Fitting a nanobody to an MPN domain-containing protein

The site on this MPN domain-containing protein, from the TACK group of archaea, posed a problem of mixed chemistry. Along a helix and a neighboring strand, hydrophobic side chains lay among acids and bases. A binder had to cover the former without stripping water from the latter and leaving them unpaired.

Target sequence: MTLPRHIPVRIREDLVKLMLQIAKNAHPRECILLLRGEKKRDGIYVEEVLIPPMPIVDEYSAIFNPYLLPMDFSIIGLFHSHPSGDLHPSIEDLNHFYGMIMMIAAYPYESEADIAVFNSKGEKLQLYVL

Starting nanobody: QVQLQESGGGLVQPGGSLRLSCAASGSTSSINAMGWYRQDPGKGRELVALIFSDGDTYYAGSVKGRFTISRDNAKNTVYLEMSSLKPEDTAVYYCNAFRLTASGVIKKFWGQGTQVTVSS

The predicted pose of the binder on its target:
């Protein structure tokens, strides 16, 4: 399902800092995290991150095997990092879209300016850091 | 799992200093970050400071320049050095840890809190 462009995505500041730090520590390798949370009446809430089992990663791609996930319908999307510094999803990223949202962080992973969230069409959503 | 024990809270005059300690025990090998939050009555917990496993730190704007977070890896202990304390710093201070669990989820774990009161 494609979320409308105006739907807010909400995430606490400490989780943003944690995700950016994880991406920074993986650099120059791309990293991938699963996003746990829920859709509420006032938006999508990102509450926790999960390290996917046995991910395949390099500098330009990250994938995981969804058949290794426990049954957990609280997974609402993916986060992955772009060592290139490009804060836009590639065609390949969109082909591997999972859940309701895709979050991308881009080098240098230093601030909220280096993270963005997208729907399944690659359209940027509004991110509110709480 | 992981247990967090805060200490070092108390009553201090404005302009004074305190050092909070948070000792982590149990399953500590996969802690990604530790930090301090504070809570006023009737409000949610506010992030104060974080320290990551690589030593990088983050501070809330309201405490930057006055508070310093540090870690002693040998003791699995995190410290918050608070200086130039103001009445608005009065709160219960909670230690927190982000830990990678066996299921792969990075979860937050909390201590029981320590009271800091800044009053003349």
């Amino acid at each position: 399902m494609t979320l409308p462009r105006h739907i807010p995505v909400r995430i606490r500041e400490d989780l943003v800092k944690l995700m950016l730090q994880i991406a920074k520590n993986a650099h120059p390798r791309e990293c991938i995290l699963l996003l746990r949370g829920e859709k509420k009446r006032d938006g999508i809430y990102v509450e926790e991150v999960l390290i996917p089992p046995m991910p395949i990663v390099d500098e330009y791609s990250a994938i995981f095997n969804p058949y290794l996930l426990p049954m957990d319908f609280s997974i609402i999307g993916l986060f992955h990092s772009h060592p290139s510094g490009d804060l836009h999803p590639s065609i390949e990223d969109l082909n591997h879209f999972y859940g309701m949202i895709m979050m991308i962080a881009a080098y240098p992973y230093e601030s909220e300016a280096d993270i963005a969230v997208f729907n399944s069409k690659g359209e940027k959503l509004q991110l509110y850091v709480l | 799992q992981v247990q967090l024990q805060e200490s070092g809270g108390g009553l201090v005059q404005p302009g004074g200093s305190l050092r909070l300690s948070c000792a982590a025990s149990g399953s500590t090998s996969s802690i990604n970050a530790m930090g301090w939050y504070r809570q006023d009555p009737g409000k949610g917990r506010e992030l104060v400071a974080l320290i990551f496993s690589d030593g990088d730190t983050y501070y809330a704007g309201s405490v930057k320049g006055r508070f310093t977070i540090s870690r002693d890896n040998a003791k699995n202990t995190v410290y918050l050095e608070m200086s130039s304390l103001k009445p608005e710093d009065t709160a219960v201070y909670y230690c927190n840890a982000f830990r990678l669990t066996a299921s792969g989820v990075i979860k937050k774990f909390w201590g029981q809190g320590t009271q800091v009161t800044v009053s003349s």

Residues are numbered sequentially along each chain, not by an antibody scheme. Every structure, gain, loss and tie described here was computed rather than measured.

The nanobody's CDR2 loop and framework met the target helix around Asp14 and Gln21, while CDR3 paired with the target backbone at Val49 and Ile51. Each candidate added one mutation to the best design so far, the incumbent, and was compared with it.

The first candidate changed tyrosine 58 to tryptophan in CDR2. The tyrosine had hydrogen-bonded to target Glu13 and rested against both Glu13 and Lys17. Predicted affinity fell sharply. No reliable bound arrangement emerged, so the cause could only be inferred: the larger indole may have been unable to reproduce the tyrosine's fit and hydrogen bond.

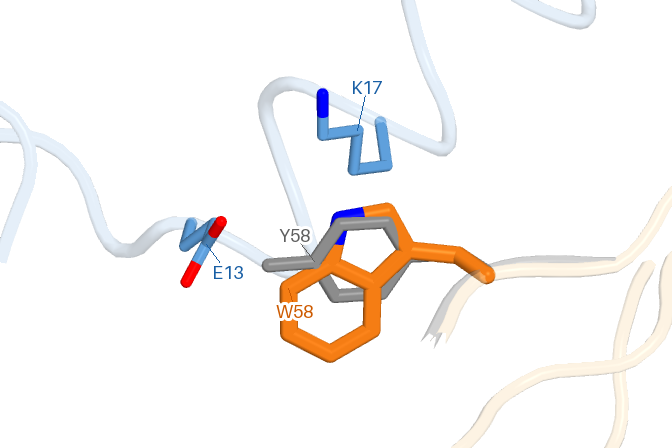
Tyrosine 58 (gray) to tryptophan (orange), overlaid on the earlier pose, with target Glu13 and Lys17 (blue). In every panel, a dashed line is a polar contact in that particular model; a bond that most other predictions lack is treated as absent in the text.

Also in CDR2, phenylalanine 52 to isoleucine replaced a ring that lay against target Lys17, Leu18 and Gln21. Bearing this mutation, the nanobody was expected to bind far less strongly. Its placement became uncertain, perhaps because a shorter, branched side chain could not span the helix as the flat ring had.

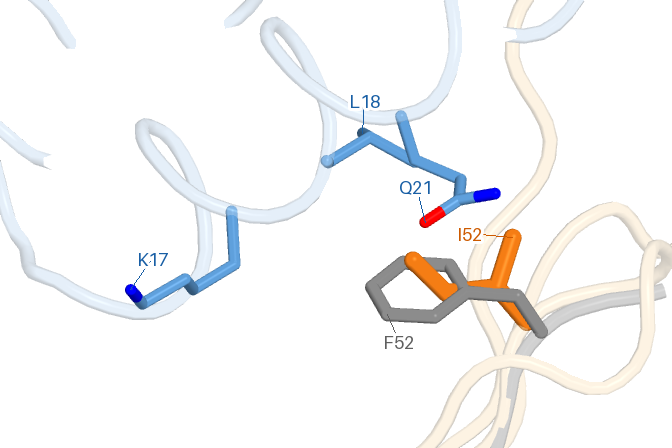
Phenylalanine 52 to isoleucine, overlaid on the earlier pose, with target Lys17, Leu18 and Gln21.

Aspartate 56 to histidine altered a CDR2 residue that touched and hydrogen-bonded to target Gln21 and formed a salt bridge with Lys24. By the model's reckoning, this was a much weaker binder than the incumbent, with no dependable pose. Histidine, bulkier and mostly neutral, was probably a poor substitute beside an amide and a positive charge.

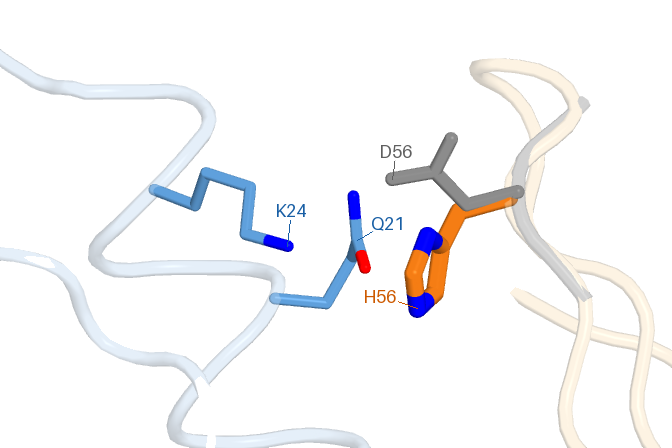
Aspartate 56 to histidine, overlaid on the earlier pose, with target Gln21 and Lys24.

In CDR3, lysine 107 to glutamine neutralized a side chain that paired with target Glu48 but also sat near the like charge of Arg36. The mutant's computed binding was greatly diminished, and its contacts could not be assigned. The salt bridge may have been worth more than any relief from repulsion.

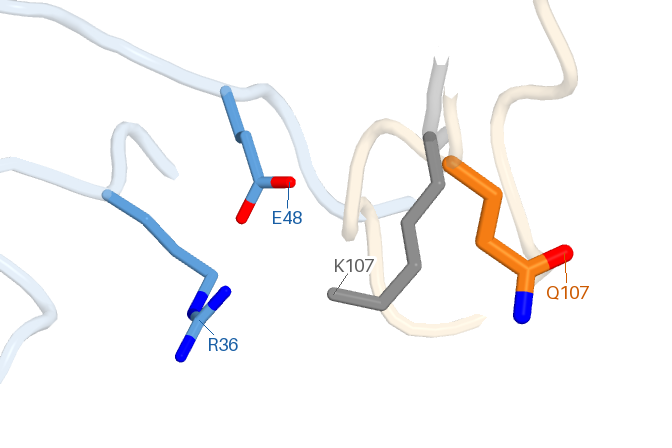
Lysine 107 to glutamine, overlaid on the earlier pose, with target Arg36 and Glu48.

Tyrosine 58 to glycine removed the CDR2 side chain that met target Glu13 and Lys17. The mutation severely weakened predicted binding and left the complex ill defined. Glycine offered neither ring nor hydroxyl, and its flexibility may also have loosened the backbone.

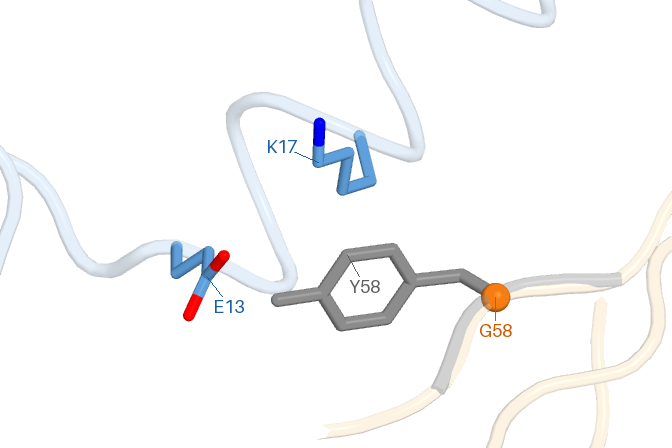
Tyrosine 58 to glycine, overlaid on the earlier pose, with target Glu13 and Lys17.

Valine 105 to isoleucine added a carbon where CDR3 nestled against target Arg36, Glu48 and Leu50. The prediction marked this as probably a far worse binder, and gave it no trustworthy position. Both flanking binder residues made backbone hydrogen bonds to the target, so even a little extra bulk might have disturbed that pairing.

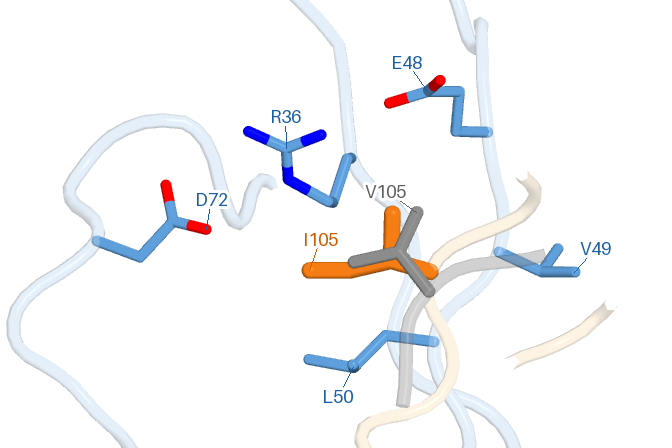
Valine 105 to isoleucine, overlaid on the earlier pose, with target residues including Arg36, Glu48 and Leu50.

Valine 105 to tyrosine offered the same target residues, Arg36, Glu48 and Leu50, an aromatic ring and a hydroxyl. Computed affinity dropped steeply, again without a convincing complex. Together with the isoleucine result, this suggested that the position had little room beyond valine.

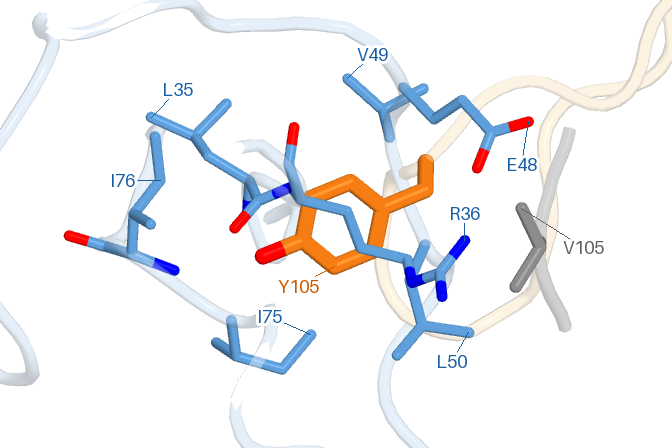
Valine 105 to tyrosine, overlaid on the earlier pose, with target residues including Arg36, Glu48 and Leu50.

Lysine 108 to arginine kept the charge of a CDR3 residue that formed a salt bridge with target Asp14, close to the positive Arg12. With this mutation, the nanobody was predicted to bind more strongly, and it became the incumbent. The arginine retained the salt bridge, remained near Arg12 and added a hydrogen bond to the backbone of target Glu47. Elsewhere, binder Leu50 gained contact with target Lys17. The broad guanidinium group probably helped by serving an acid and a backbone carbonyl at once.

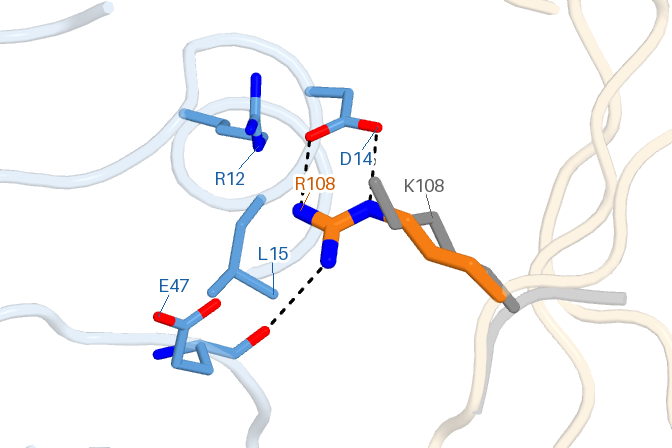
Lysine 108 to arginine, with target Arg12, Asp14, Leu15 and Glu47.

On that background, leucine 100 to valine shortened a CDR3 residue that only grazed target Ile51. The model judged the variant much weaker than the incumbent. Yet Val100 and binder Ile106 both settled against Ile51, while binder Leu50 lost its contact with target Lys17. These small shifts did not readily explain so large a loss.

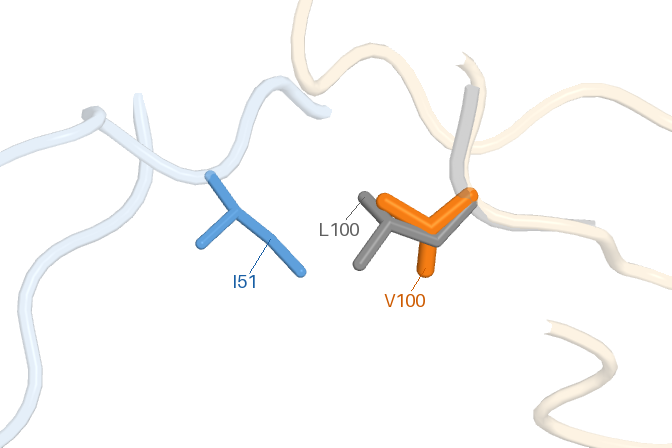
Leucine 100 to valine, with target Ile51.

Serine 30 to glycine changed a CDR1 position that had no lasting contact with the target. Modelled binding was roughly preserved, and the incumbent stayed. The glycine made no steady contact either, consistent with a position that contributed little to the interface.

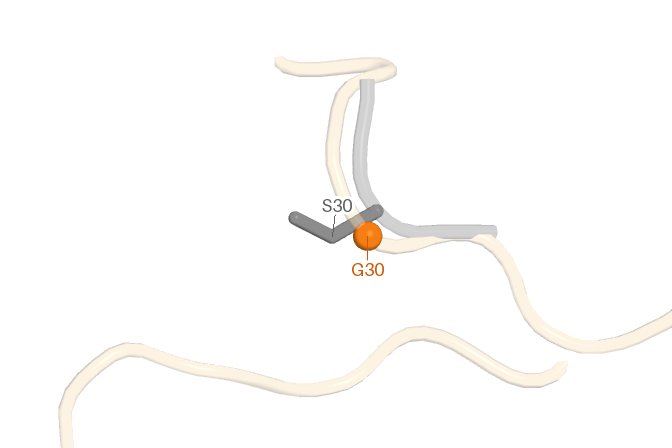
Serine 30 to glycine, with no target residue near enough to draw.

Glycine 104 to lysine added a side chain where the CDR3 backbone hydrogen-bonded to the backbone of target Ile51. The mutation greatly weakened computed binding, and no pose could be trusted. Glycine tolerates backbone angles and tight spaces that other residues do not, and the loop may have needed that freedom.

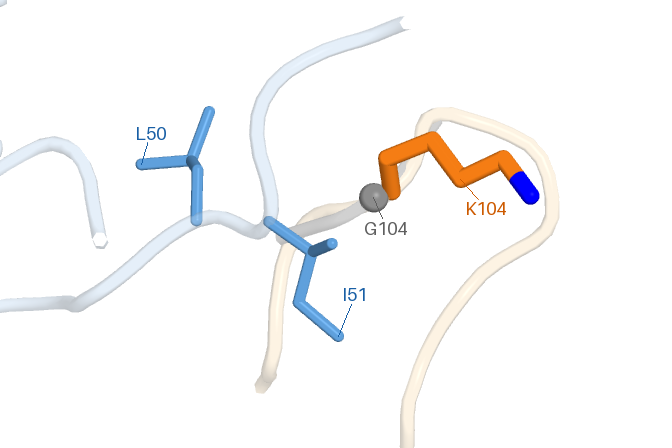
Glycine 104 to lysine, with target Leu50 and Ile51.

Phenylalanine 98 to arginine put a positive charge where a CDR3 ring contacted target Asp14, Leu15 and Leu18. The candidate was rated as probably a much worse binder, with its bound geometry unresolved. Despite the nearby acid, burying a charge against leucines was likely costly, and Asp14 already had a partner in binder Arg108.

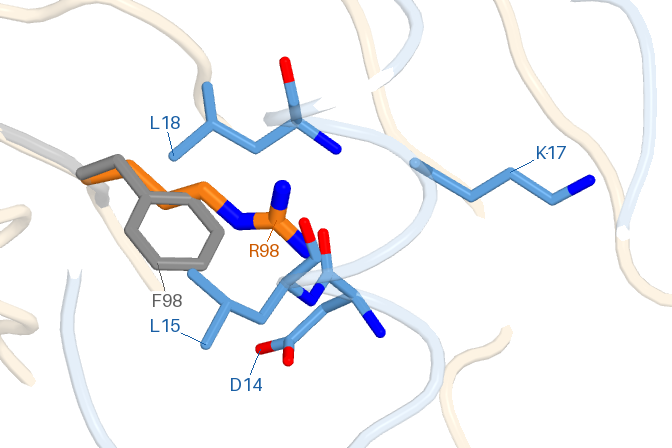
Phenylalanine 98 to arginine, overlaid on the earlier pose, with target Asp14, Leu15, Lys17 and Leu18.

Tyrosine 58 to phenylalanine kept the ring that lay against target Glu13 and Lys17 and removed the hydroxyl. Predicted affinity went far down, and the nanobody could not be placed reliably. Since only the hydroxyl differed, its hydrogen bond to Glu13 appeared important, a reading that also fitted tryptophan and glycine.

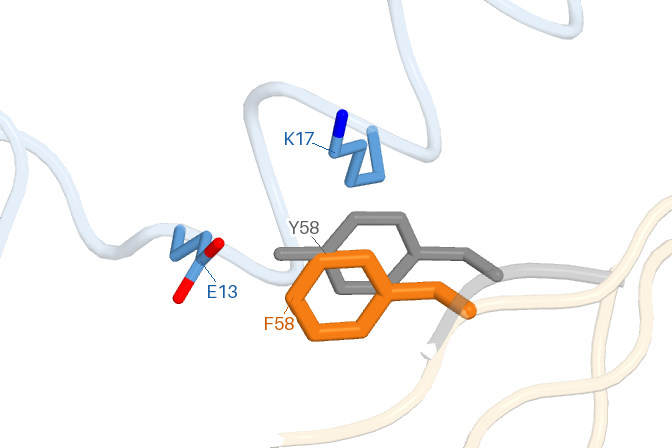
Tyrosine 58 to phenylalanine, with target Glu13 and Lys17.

Asparagine 32 to leucine placed a hydrophobic side chain at a CDR1 position that just brushed target Leu18. Carrying it, the nanobody was expected to bind about as strongly as before, and the incumbent was retained. The leucine also only skimmed Leu18, probably burying too little surface to matter. Binder Val105 lost contact with target Arg36 and Glu48 at no evident net cost.

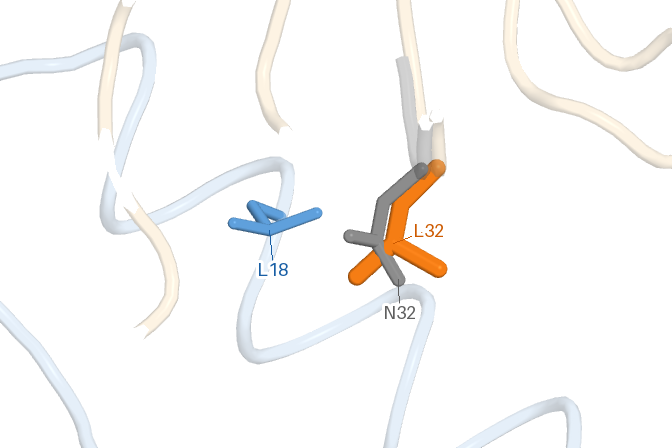
Asparagine 32 to leucine, with target Leu18.

Arginine 99 to lysine exchanged one base for another at a CDR3 position without a persistent target contact. By the model's estimate, the variant was a stronger binder, and it became the incumbent, carrying Arg108 forward. The lysine did not engage the target steadily either, so contacts did not explain the gain. An effect on the loop's shape was one possibility.

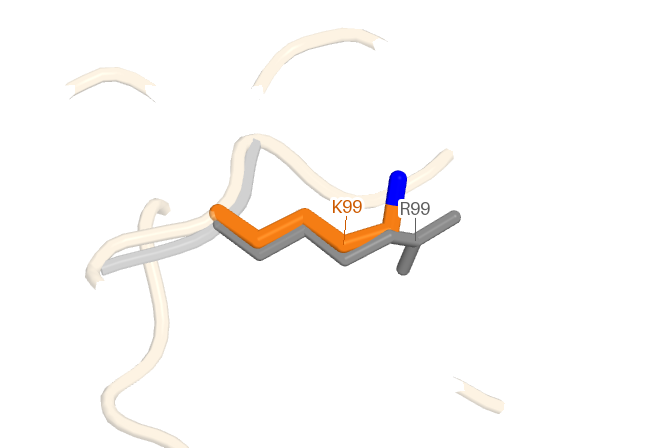
Arginine 99 to lysine, with no target residue near enough to draw.

Isoleucine 106 to valine trimmed a CDR3 residue that pressed against target Leu18 and Val49 and paired with the Val49 backbone. Predicted binding was diminished in this mutant, which was set aside. The valine kept those interactions and even reached target Ile51. The contacts therefore gave no clear cause, although the smaller side chain may have filled the hydrophobic space less completely.

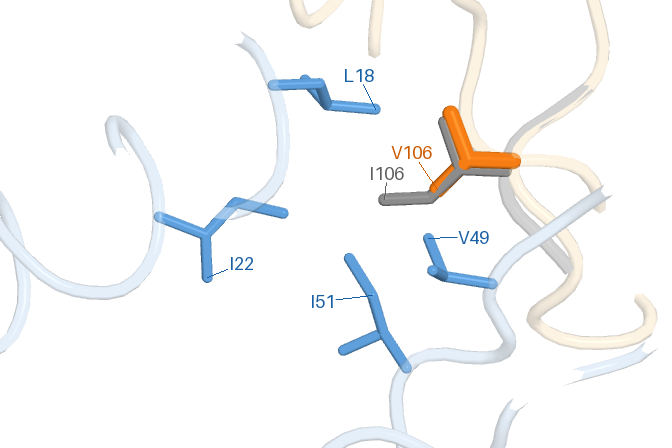
Isoleucine 106 to valine, with target Leu18, Ile22, Val49 and Ile51.

Methionine 34 to valine altered a CDR1 residue with no consistent hold on the target. The mutation improved predicted binding and joined Lys99 and Arg108 in a new incumbent. The valine likewise made no steady contact, and binder Leu50 stopped touching target Asp14, neither of which accounted for the gain. This position usually points into a nanobody's core, so it may have adjusted how the loops were supported.

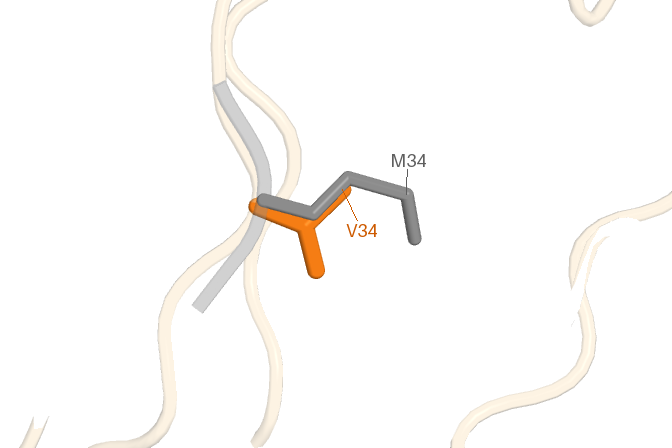
Methionine 34 to valine, with no target residue near enough to draw.

Tyrosine 58 to methionine put a flexible chain in place of the CDR2 residue that bonded to target Glu13 and leaned on Lys17. The calculation labelled it a probably far weaker binder and found no credible pose. Like the other replacements here, methionine lacked the hydroxyl on a rigid ring that the site seemed to prefer.

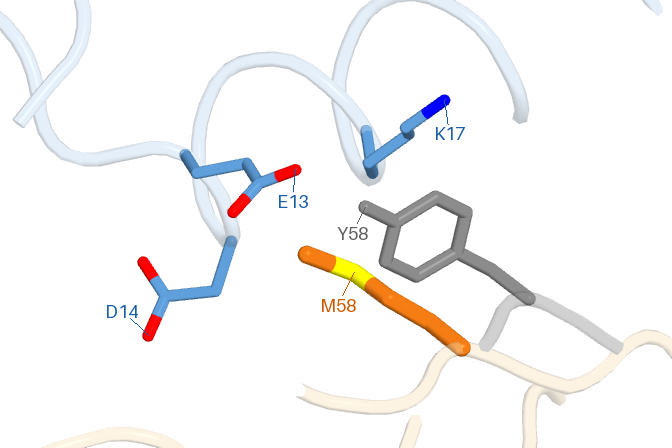
Tyrosine 58 to methionine, overlaid on the earlier pose, with target Glu13, Asp14 and Lys17.

The best design overall combined lysine 108 to arginine, arginine 99 to lysine and methionine 34 to valine. It was predicted to bind far better than the starting nanobody, and its interface was modelled with confidence.

Final nanobody: QVQLQESGGGLVQPGGSLRLSCAASGSTSSINAVGWYRQDPGKGRELVALIFSDGDTYYAGSVKGRFTISRDNAKNTVYLEMSSLKPEDTAVYYCNAFKLTASGVIKRFWGQGTQVTVSS

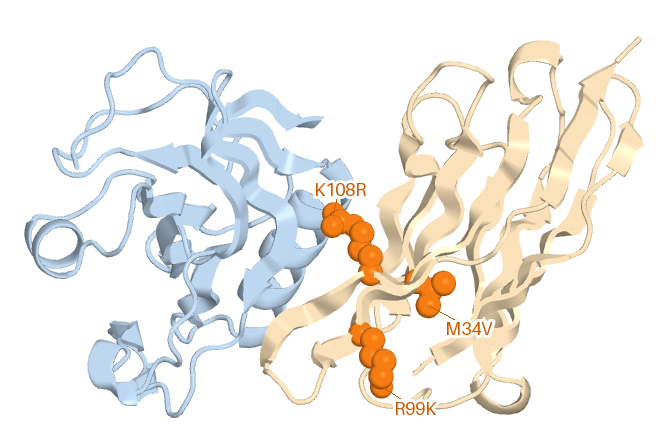
The final complex, with the target in pale blue, the nanobody in pale orange and the mutated side chains as orange spheres.

Along the target helix, the predictions favored aromatic cover with well-placed polar partners. Binder Phe52 and Phe98 covered target Leu18, Tyr58 supplied a ring and hydroxyl to target Glu13, and Asp54 and Asp56 hydrogen-bonded to target Gln21. Target Asp14 was met by framework Tyr37 and Leu47 and by Arg108, which also reached the backbone of target Glu47.

Along the strand, they favored a closely fitted CDR3: glycine at 104 and isoleucine at 106 for backbone pairing, a compact valine between them, leucine at 100 beside target Ile51, and a positive charge at 107 for target Glu48. They argued against replacing the aromatic residues at 52, 58 and 98, removing the charges at 56 and 107, enlarging 104 or 105, or shortening 100 or 106. The predicted gains came from extending the reach of an existing charge and from modest mutations at 34 and 99, outside the direct contacts.